Client: The target is the bacterial manganese ABC transporter substrate-binding lipoprotein.

Target sequence: MWLVALLMLLSAGLLQGQEGKRLLAVCSTTQVADFTRQVVGDRWEVRSILAPGQDPHVYEIKPGDSQLVSQADLCVENGWHLEGKEWMSKLAHGANKPLVTGVEGLEPLKIEGEGITLQDPHAWFTPLNAATYVRNIVRGVSTIDPEHKAEYEARAELYLNQLRTLHLWIQRQVSQLPPSQRVLVTSHDAFGYFCAGYGFVSKSPTGWSTGDEVGGGATPERQRQVAESLRQFGVKAIFVETSVNPKLIRQIANDAGVQIGGELYSDSMGPPGSAGETYIGMMRENVLTIVHALK

Starting minibinder: GKITRYLLKTEDGIDIDIIIEYDPDDGLYPIDFKLTKGDDTLKANFFFDGDEDDFDEVLIEVAKNLKELVRIFQRKRAS

Folding the sequences together gives this model.
């Protein structure tokens, strides 16, 4: 009788100690961290390596990042080299951690440059593509924690409905612009999926990466193409980005006599308390900024 | 904009607080759900794409989302 009671107390203590620790997801970017939070709710701790406003293309790994990843139960990345030189996959594989790649299974937009074809990594810029990120995350977290798979699937289903609503809302907002006014000029080539999805021409003086990768960086040819597009389309406004140095786009605006229409969230969400503190929030804010400036 | 609030209770004792507002500037309805029972709380924020004339469609969407939120809340408590 007393030995059984002691074993029950020891079991209760072990269960309580085990139940006091949540699973940890470590995500590369703020947007894949937000997708992960939507799936797991408060059941997991979710951390991002990048803070709001940081640029994934040029981020340099810090010792604290390796320490954080060593504690993870799951890592989540965007993929397709958004994380410059694959810094997130290197962290996860180096620590022998399971890794979800958000873009897995998507059909990429192609980036053409210097005789090579690359995959545009900015796939989250349509809500329909974001749905695939969410499904990949559901599979990853359900493999680690199969006991709660039905909860993850139910949370994901709700969020997928919100992503469909966002897609329809974007279509309605964009419909306020005649097709001839749908020219989006931004700091770097991050909006290809948005533009293809909603009928915009996309132009930028900096390529798909802000780093030194092929097809990345600013070039005189890209700058000439932007200048030509401003004249050809009679562009009313061009845009800076929260995570990209605005100097080049501001110079172009000044030289061409066009206005800066606002600041967009591109490779990063906004900080807590801002309109861009969630993926849906950043997308809504971007669309309102674009449509207001170009109307 | 116009605010509408529903206070509901399920047969198994879940308290439900729903706030719907029409936002004419964004052209949408933000919708806030709060489900509680004892010390357990589930909050969710959604939106519906529509204008002021779409409120009946909003209520249909609220009912769908509420059904799923109740399922999530019940599963969270069962674990």
């Amino acid at each position: 009788m007393w030995l059984v009671a002691l074993l029950m107390l020891l079991s209760a203590g072990l269960l309580q100690g085990q139940e006091g620790k949540r699973l940890l997801a470590v995500c590369s970017t703020t947007q894949v961290a937000d997708f992960t939070r939507q799936v797991v709710g408060d059941r997991w701790e979710v951390r991002s390596i990048l803070a709001p406003g940081q640029d994934p293309h040029v981020y340099e790994i810090k010792p604290g990042d390796s320490q954080l990843v060593s504690q993870a139960d799951l890592c989540v990345e965007n993929g397709w080299h958004l994380e410059g030189k694959e810094w997130m996959s290197k962290l996860a594989h180096g620590a022998n951690k399971p890794l979800v790649t958000g873009v897995e299974g998507l059909e990429p937009l192609k980036i053409e440059g210097e005789g090579i074809t690359l995959q545009d990594p900015h796939a989250w810029f349509t809500p329909l593509n974001a749905a695939t990120y969410v499904r990949n995350i559901v599979r990853g977290v359900s493999t680690i924690d199969p006991e709660h798979k039905a909860e993850y699937e139910a949370r994901a289903e709700l969020y997928l409905n919100q992503l469909r609503t966002l897609h329809l809302w974007i279509q309605r907002q964009v419909s306020q612009l005649p097709p001839s006014q749908r020219v989006l000029v931004t700091s770097h080539d991050a909006f290809g999926y948005f533009c293809a999805g909603y009928g915009f021409v996309s132009k930028s003086p900096t390529g798909w990466s802000t780093g030194d990768e092929v097809g990345g960086g600013a070039t005189p040819e890209r700058q000439r193409q932007v200048a030509e597009s401003l004249r050809q389309f009679g562009v009313k406004a061009i845009f800076v980005e929260t995570s990209v140095n605005p100097k080049l786009i501001r110079q172009i605006a000044n030289d061409a006599g066009v206005q800066i229409g606002g600041e967009l969230y591109s490779d990063s969400m906004g900080p807590p308390g801002s309109a861009g503190e969630t993926y849906i929030g950043m997308m809504r804010e971007n669309v309102l900024t674009i449509v207001h400036a170009l109307k | 904009g116009k605010i509408t609030r529903y206070l509901l209770k399920t047969e198994d004792g879940i308290d439900i607080d729903i706030i719907i507002e029409y936002d004419p500037d964004d052209g949408l309805y933000p919708i806030d759900f709060k489900l509680t029972k004892g010390d357990d709380t589930l909050k969710a924020n959604f939106f519906f794409d529509g204008d002021e004339d779409d409120f009946d469609e909003v209520l249909i969407e609220v009912a769908k989302n509420l059904k799923e939120l109740v399922r999530i809340f019940q599963r969270k408590r069962a674990s």

Consultant: Every structure and effect on binding here is computed, so treat each as a plausible estimate rather than a measurement.

Client: What does mutating binder Phe47 to Asp do?

Consultant: It comes out far behind the start in the prediction. Phe47, on strand 4, rests against target Thr165, Leu166, Ile280 and Arg284, and its backbone hydrogen-bonds to Gln162. With Asp, the binder has no reliable placement. A small, charged group probably cannot replace a ring on this largely nonpolar patch.

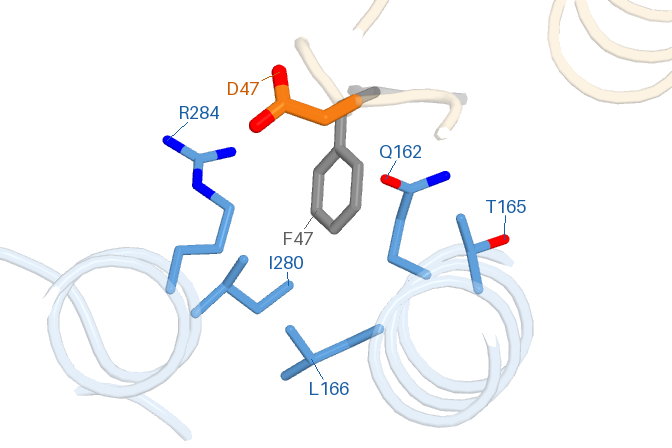
Phe47 to Asp, overlaid on the earlier pose, with the old side chain gray, the new one orange, and target residues including Leu166 and Ile280 blue. Only one of the repeated predictions is pictured each time, with dashes for its possible hydrogen bonds; the description keeps to bonds found in a majority of the models.

Client: And Phe47 to Tyr?

Consultant: That is also far inferior by the score. Only a hydroxyl is added, yet the pose becomes uncertain. The surroundings of target Leu166 and Ile280 may offer it neither room nor a partner.

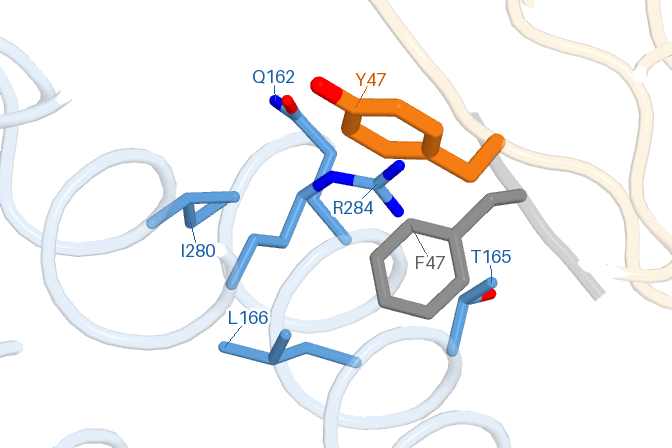
Phe47 to Tyr, near target Leu166, Ile280 and Arg284.

Client: What about Gly27 to Trp, Phe48 to Tyr, Asp49 to Ile and Leu69 to Met together?

Consultant: This design falls behind the start. Originally, the Gly27 backbone and the Asp49 side chain engage target Arg172, Leu69 touches target Leu158, and Phe48 only grazes target Thr165. No dependable pose remains, and no single mutation can be blamed.

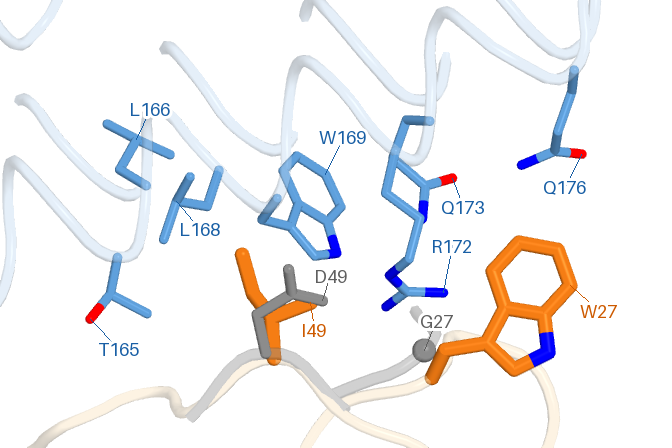
Asp49 to Ile and Gly27 to Trp, overlaid on the earlier pose, near target Trp169 and Arg172.

Client: How does Asp49 to Asn fare alone?

Consultant: It is inferior to the start by the score. The loop residue Asp49 lies against target Trp169, hydrogen-bonds to its backbone and forms a salt bridge with Arg172. Asn is similar in size but differs in charge and hydrogen bonding. Its pose is too uncertain to show which difference matters.

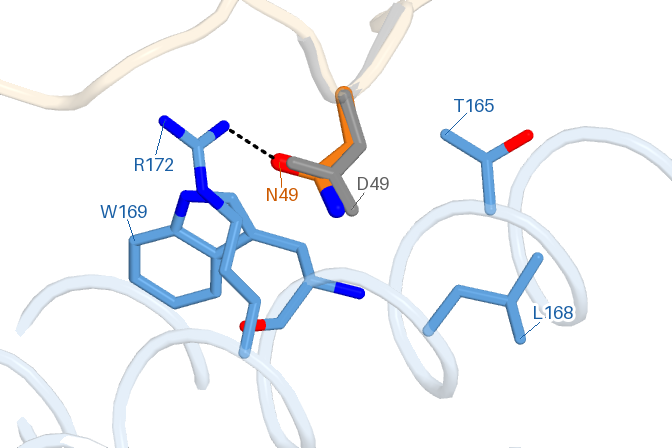
Asp49 to Asn, beside target Trp169 and Arg172.

Client: What happens with Phe46 to Leu?

Consultant: It comes out ahead and becomes the current lead. On strand 4, Phe46 touches target Leu158 and Gln162, while Leu keeps only Gln162. The binder shifts, bringing its Arg75 against target Glu151 and its Lys76 near the similarly charged target Arg155. The smaller side chain may let the whole binder settle better.

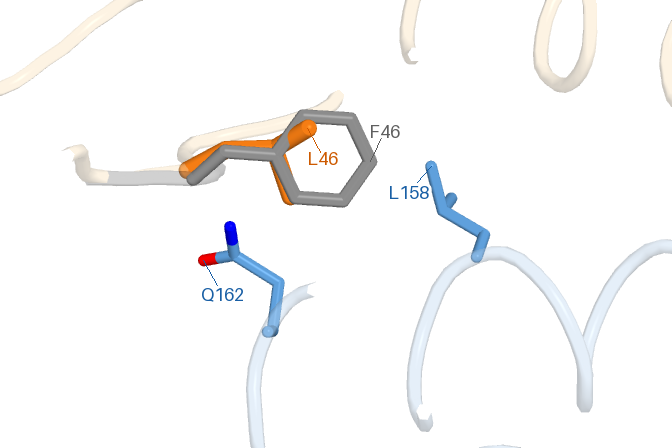
Phe46 to Leu, with target Leu158 and Gln162.

Client: Building on that, Glu68 to Tyr?

Consultant: The design is superior by the score, so Tyr is carried forward. Either residue at this helix 1 position lies against target Glu157 and Leu158. Removing a negative charge beside Glu157 plausibly helps. Elsewhere, binder Asp26 reaches target Leu288, and hydrogen bonds form from binder Gly27 to target Trp169 and from binder Arg75 to target Ala150.

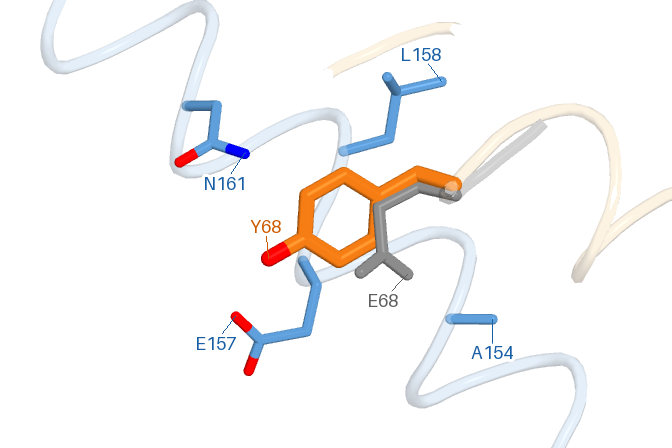
Glu68 to Tyr, facing target Glu157 and Leu158.

Client: And Asp49 to Trp?

Consultant: It lands far behind the current lead. Trp touches target Thr165, Leu166 and Trp169 but gives up the Arg172 salt bridge. The binder moves, its Gly27 loses the backbone bonds to target Trp169 and Arg172, and its Asp26 leaves target Leu288. The bulky ring seems to pry that loop away.

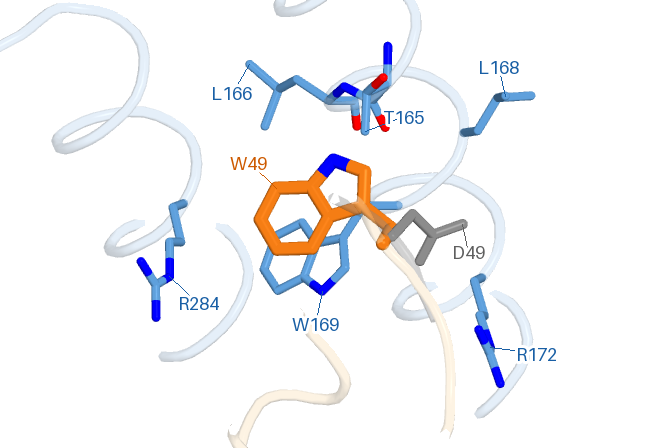
Asp49 to Trp, among target Thr165, Leu166, Trp169 and Arg172.

Client: What does Tyr68 to Ile do?

Consultant: Ile comes out ahead in the prediction and joins the current lead. It still meets target Glu157 and Leu158, while binder Leu46 gains contact with Leu158 and binder Phe47 with target Gln162. Binder Arg75 loses its bond to target Ala150. A compact nonpolar side chain may let the strand sit closer.

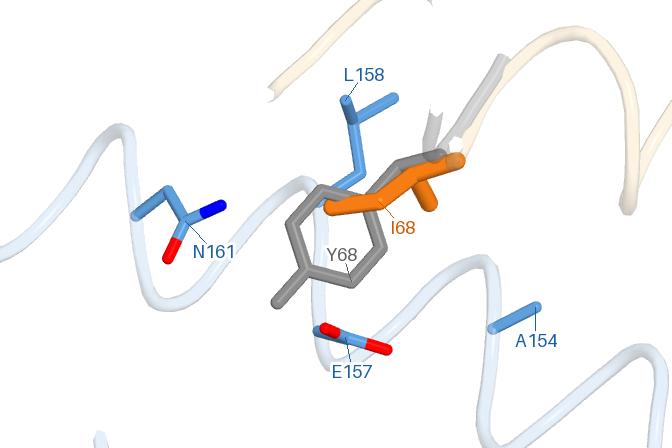
Tyr68 to Ile, near target Ala154, Glu157 and Leu158.

Client: How does Phe47 to Tyr fare in this background?

Consultant: By the score, it is far inferior. Tyr keeps the backbone bond to target Gln162 and the contact with Arg284, but no longer nestles against Gln162, Thr165, Leu166, Trp169 or Ile280. This suggests the site tolerates a polar ring tip poorly.

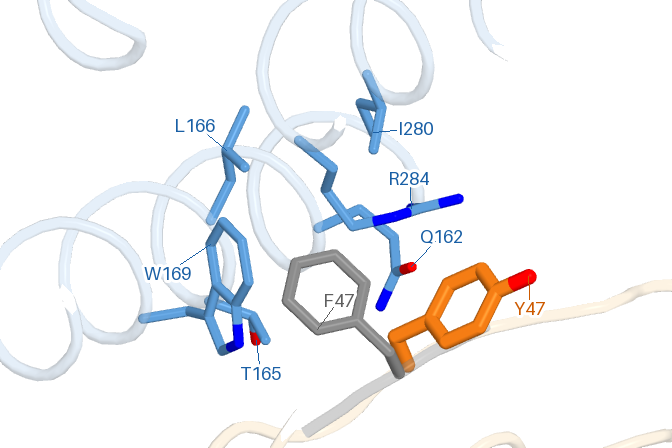
Phe47 to Tyr, with target Leu166, Trp169, Ile280 and Arg284.

Client: What about Asp26 to Arg?

Consultant: It comes out about level, so Asp stays. In this loop, Arg keeps the contacts with target Trp169 and Leu288, adding a salt bridge to Glu285 and a backbone bond to Gln173. Binder Leu28 loses target Arg284, however, which may offset those gains.

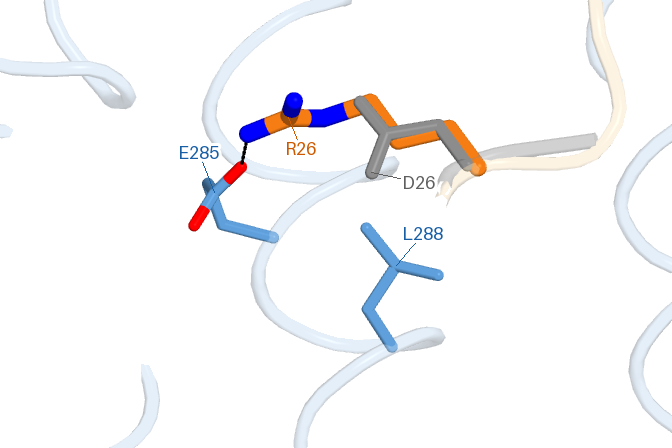
Asp26 to Arg, beside target Glu285 and Leu288.

Client: Suppose a design combines Leu28 to His, Phe48 to Pro, Ile68 to Met and Arg71 to Met?

Consultant: The prediction puts it far behind. Position 28 lets go of target Trp169 and Arg284, position 71 loses its salt bridge to target Glu157, and the pose changes. Met68 keeps the same neighbors as Ile. Proline may also distort strand 4, but these effects cannot be separated.

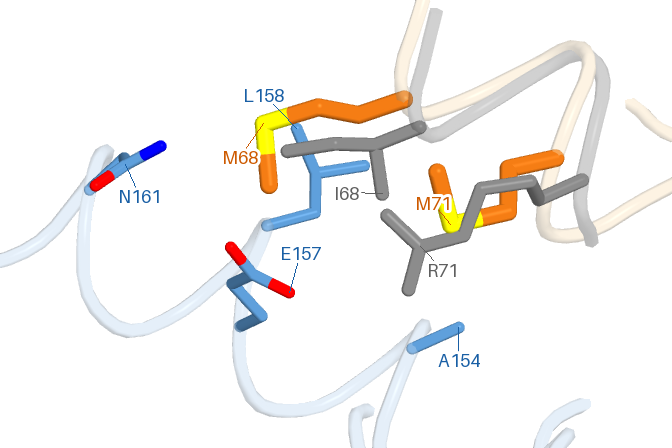
Ile68 to Met and Arg71 to Met, near target Glu157 and Leu158.

Client: And Leu46 to Ser, Leu69 to Tyr, Ile72 to Glu and Arg75 to Trp?

Consultant: That design is far inferior by the score, with no trustworthy pose. In the current lead, Leu46, Leu69 and Ile72 surround target Leu158, and Arg75 lies on target Ala150 and Glu151. Disrupting the nonpolar cluster is a likely cause, though no mutation is isolated.

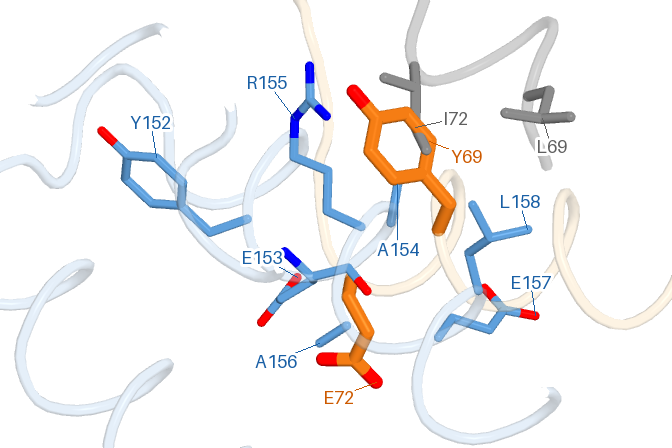
Leu69 to Tyr and Ile72 to Glu, overlaid on the earlier pose, near target Ala154, Arg155 and Leu158.

Client: What about Phe48 to Gln, Arg71 to Lys, Arg75 to Leu and Lys76 to Arg?

Consultant: This set comes out ahead, and all four enter the current lead. Gln48 hydrogen-bonds to target Thr165, which Phe only brushes. Leu75 keeps the contacts with target Ala150 and Glu151. Arg76 retains the salt bridge to target Asp42 and adds one to Glu151, despite nearby target Arg43 and Arg155. Lys71 lacks the bridge to target Glu157. The new polar pairings may explain the gain, but the credit belongs to the group.

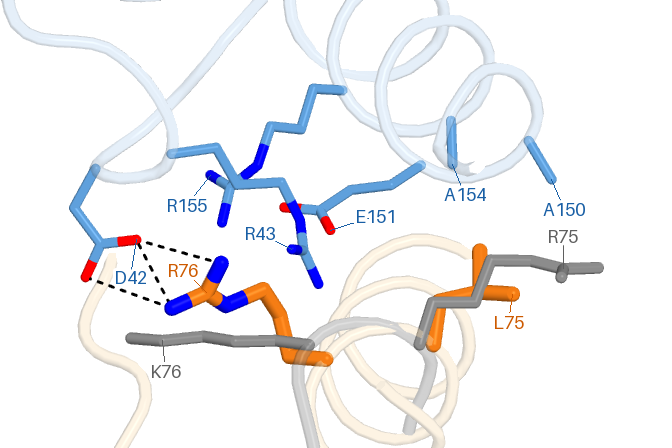
Lys76 to Arg and Arg75 to Leu, with target Asp42, Ala150 and Glu151.

Client: How does Asp49 to Ser compare?

Consultant: The two are roughly tied, and Asp stays. Ser still touches target Trp169 and replaces the Arg172 salt bridge with a hydrogen bond, while binder Gly27 loses its bond to Trp169. In this background, a small hydrogen-bonding residue apparently suffices without a charge.

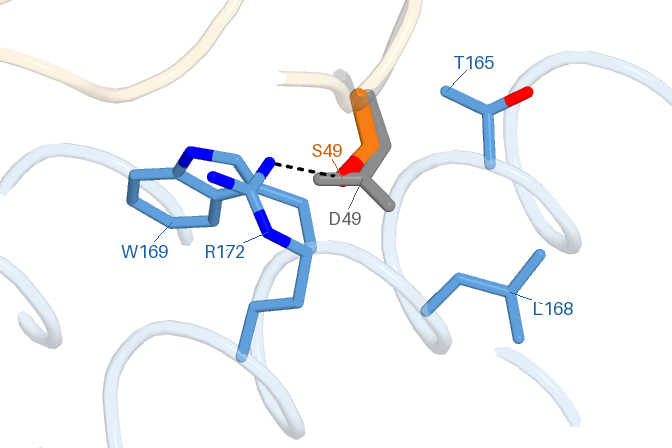
Asp49 to Ser, beside target Trp169 and Arg172.

Client: And Phe47 to Tyr, Gln48 to Tyr, Asp49 to Val and Arg76 to Lys?

Consultant: Together they come out far behind. Position 47 loses its nonpolar contacts, 48 its hydrogen bond to target Thr165, 49 its bridge to target Arg172, and 76 its bridge to target Glu151. Tyr47 is a likely contributor, given how it fares alone.

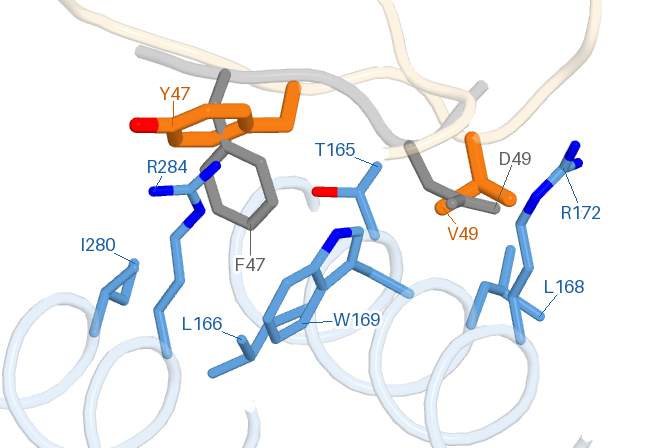
Phe47 to Tyr and Asp49 to Val, near target Leu166, Trp169 and Arg172.

Client: What does Leu46 to Trp do?

Consultant: It is inferior to the current lead by the score. Trp touches target Leu158 as well as Gln162, but binder Phe47 loses its backbone bond to Gln162. As with Phe at position 46, a large ring may keep the strand from seating well.

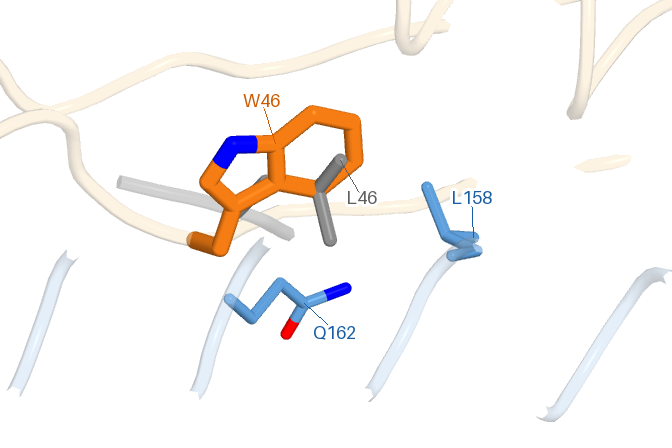
Leu46 to Trp, with target Leu158 and Gln162.

Client: Which design ranks highest overall?

Consultant: The one carrying Phe46 to Leu, Phe48 to Gln, Glu68 to Ile, Arg71 to Lys, Arg75 to Leu and Lys76 to Arg. It comes out far ahead of the start, with a confidently predicted interface.

Its sequence: GKITRYLLKTEDGIDIDIIIEYDPDDGLYPIDFKLTKGDDTLKANLFQDGDEDDFDEVLIEVAKNLKILVKIFQLRRAS

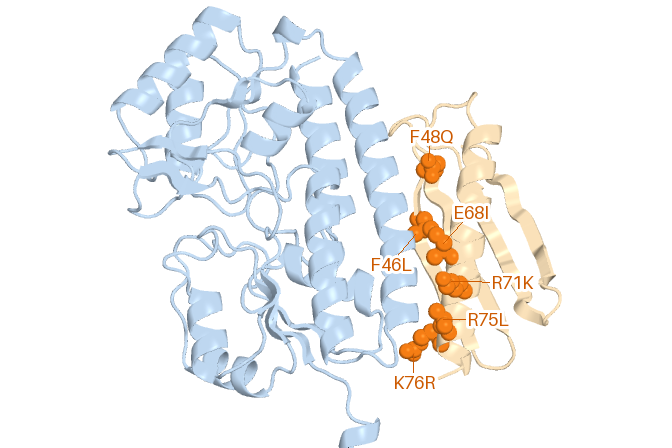
The whole final complex, with the target pale blue, the binder pale orange, and side chains that differ from the start as orange spheres.

Client: So what does this target want from a binder?

Consultant: Above all, the predictions favor Phe at binder position 47, against target Leu166, Trp169, Ile280 and Arg284. Beside it, they prefer Leu at 46 and Asp or Ser at 49, engaging target Arg172. The binder's loop at 26 to 28 adds backbone bonds and nonpolar contact around target Trp169.

On helix 1, they favor Ile at 68 over Tyr, and Tyr over Glu, with binder Leu69 and Ile72 completing the cover of target Ala154 and Leu158. Binder Gln48, Lys71, Leu75 and Arg76 are supported only as a set.

The predictions argue against Asp or Tyr at 47, large rings at 46, Trp or Asn at 49, and combinations that disturb the cluster around target Leu158. Extra contacts at one position seem to help little when neighboring residues lose theirs.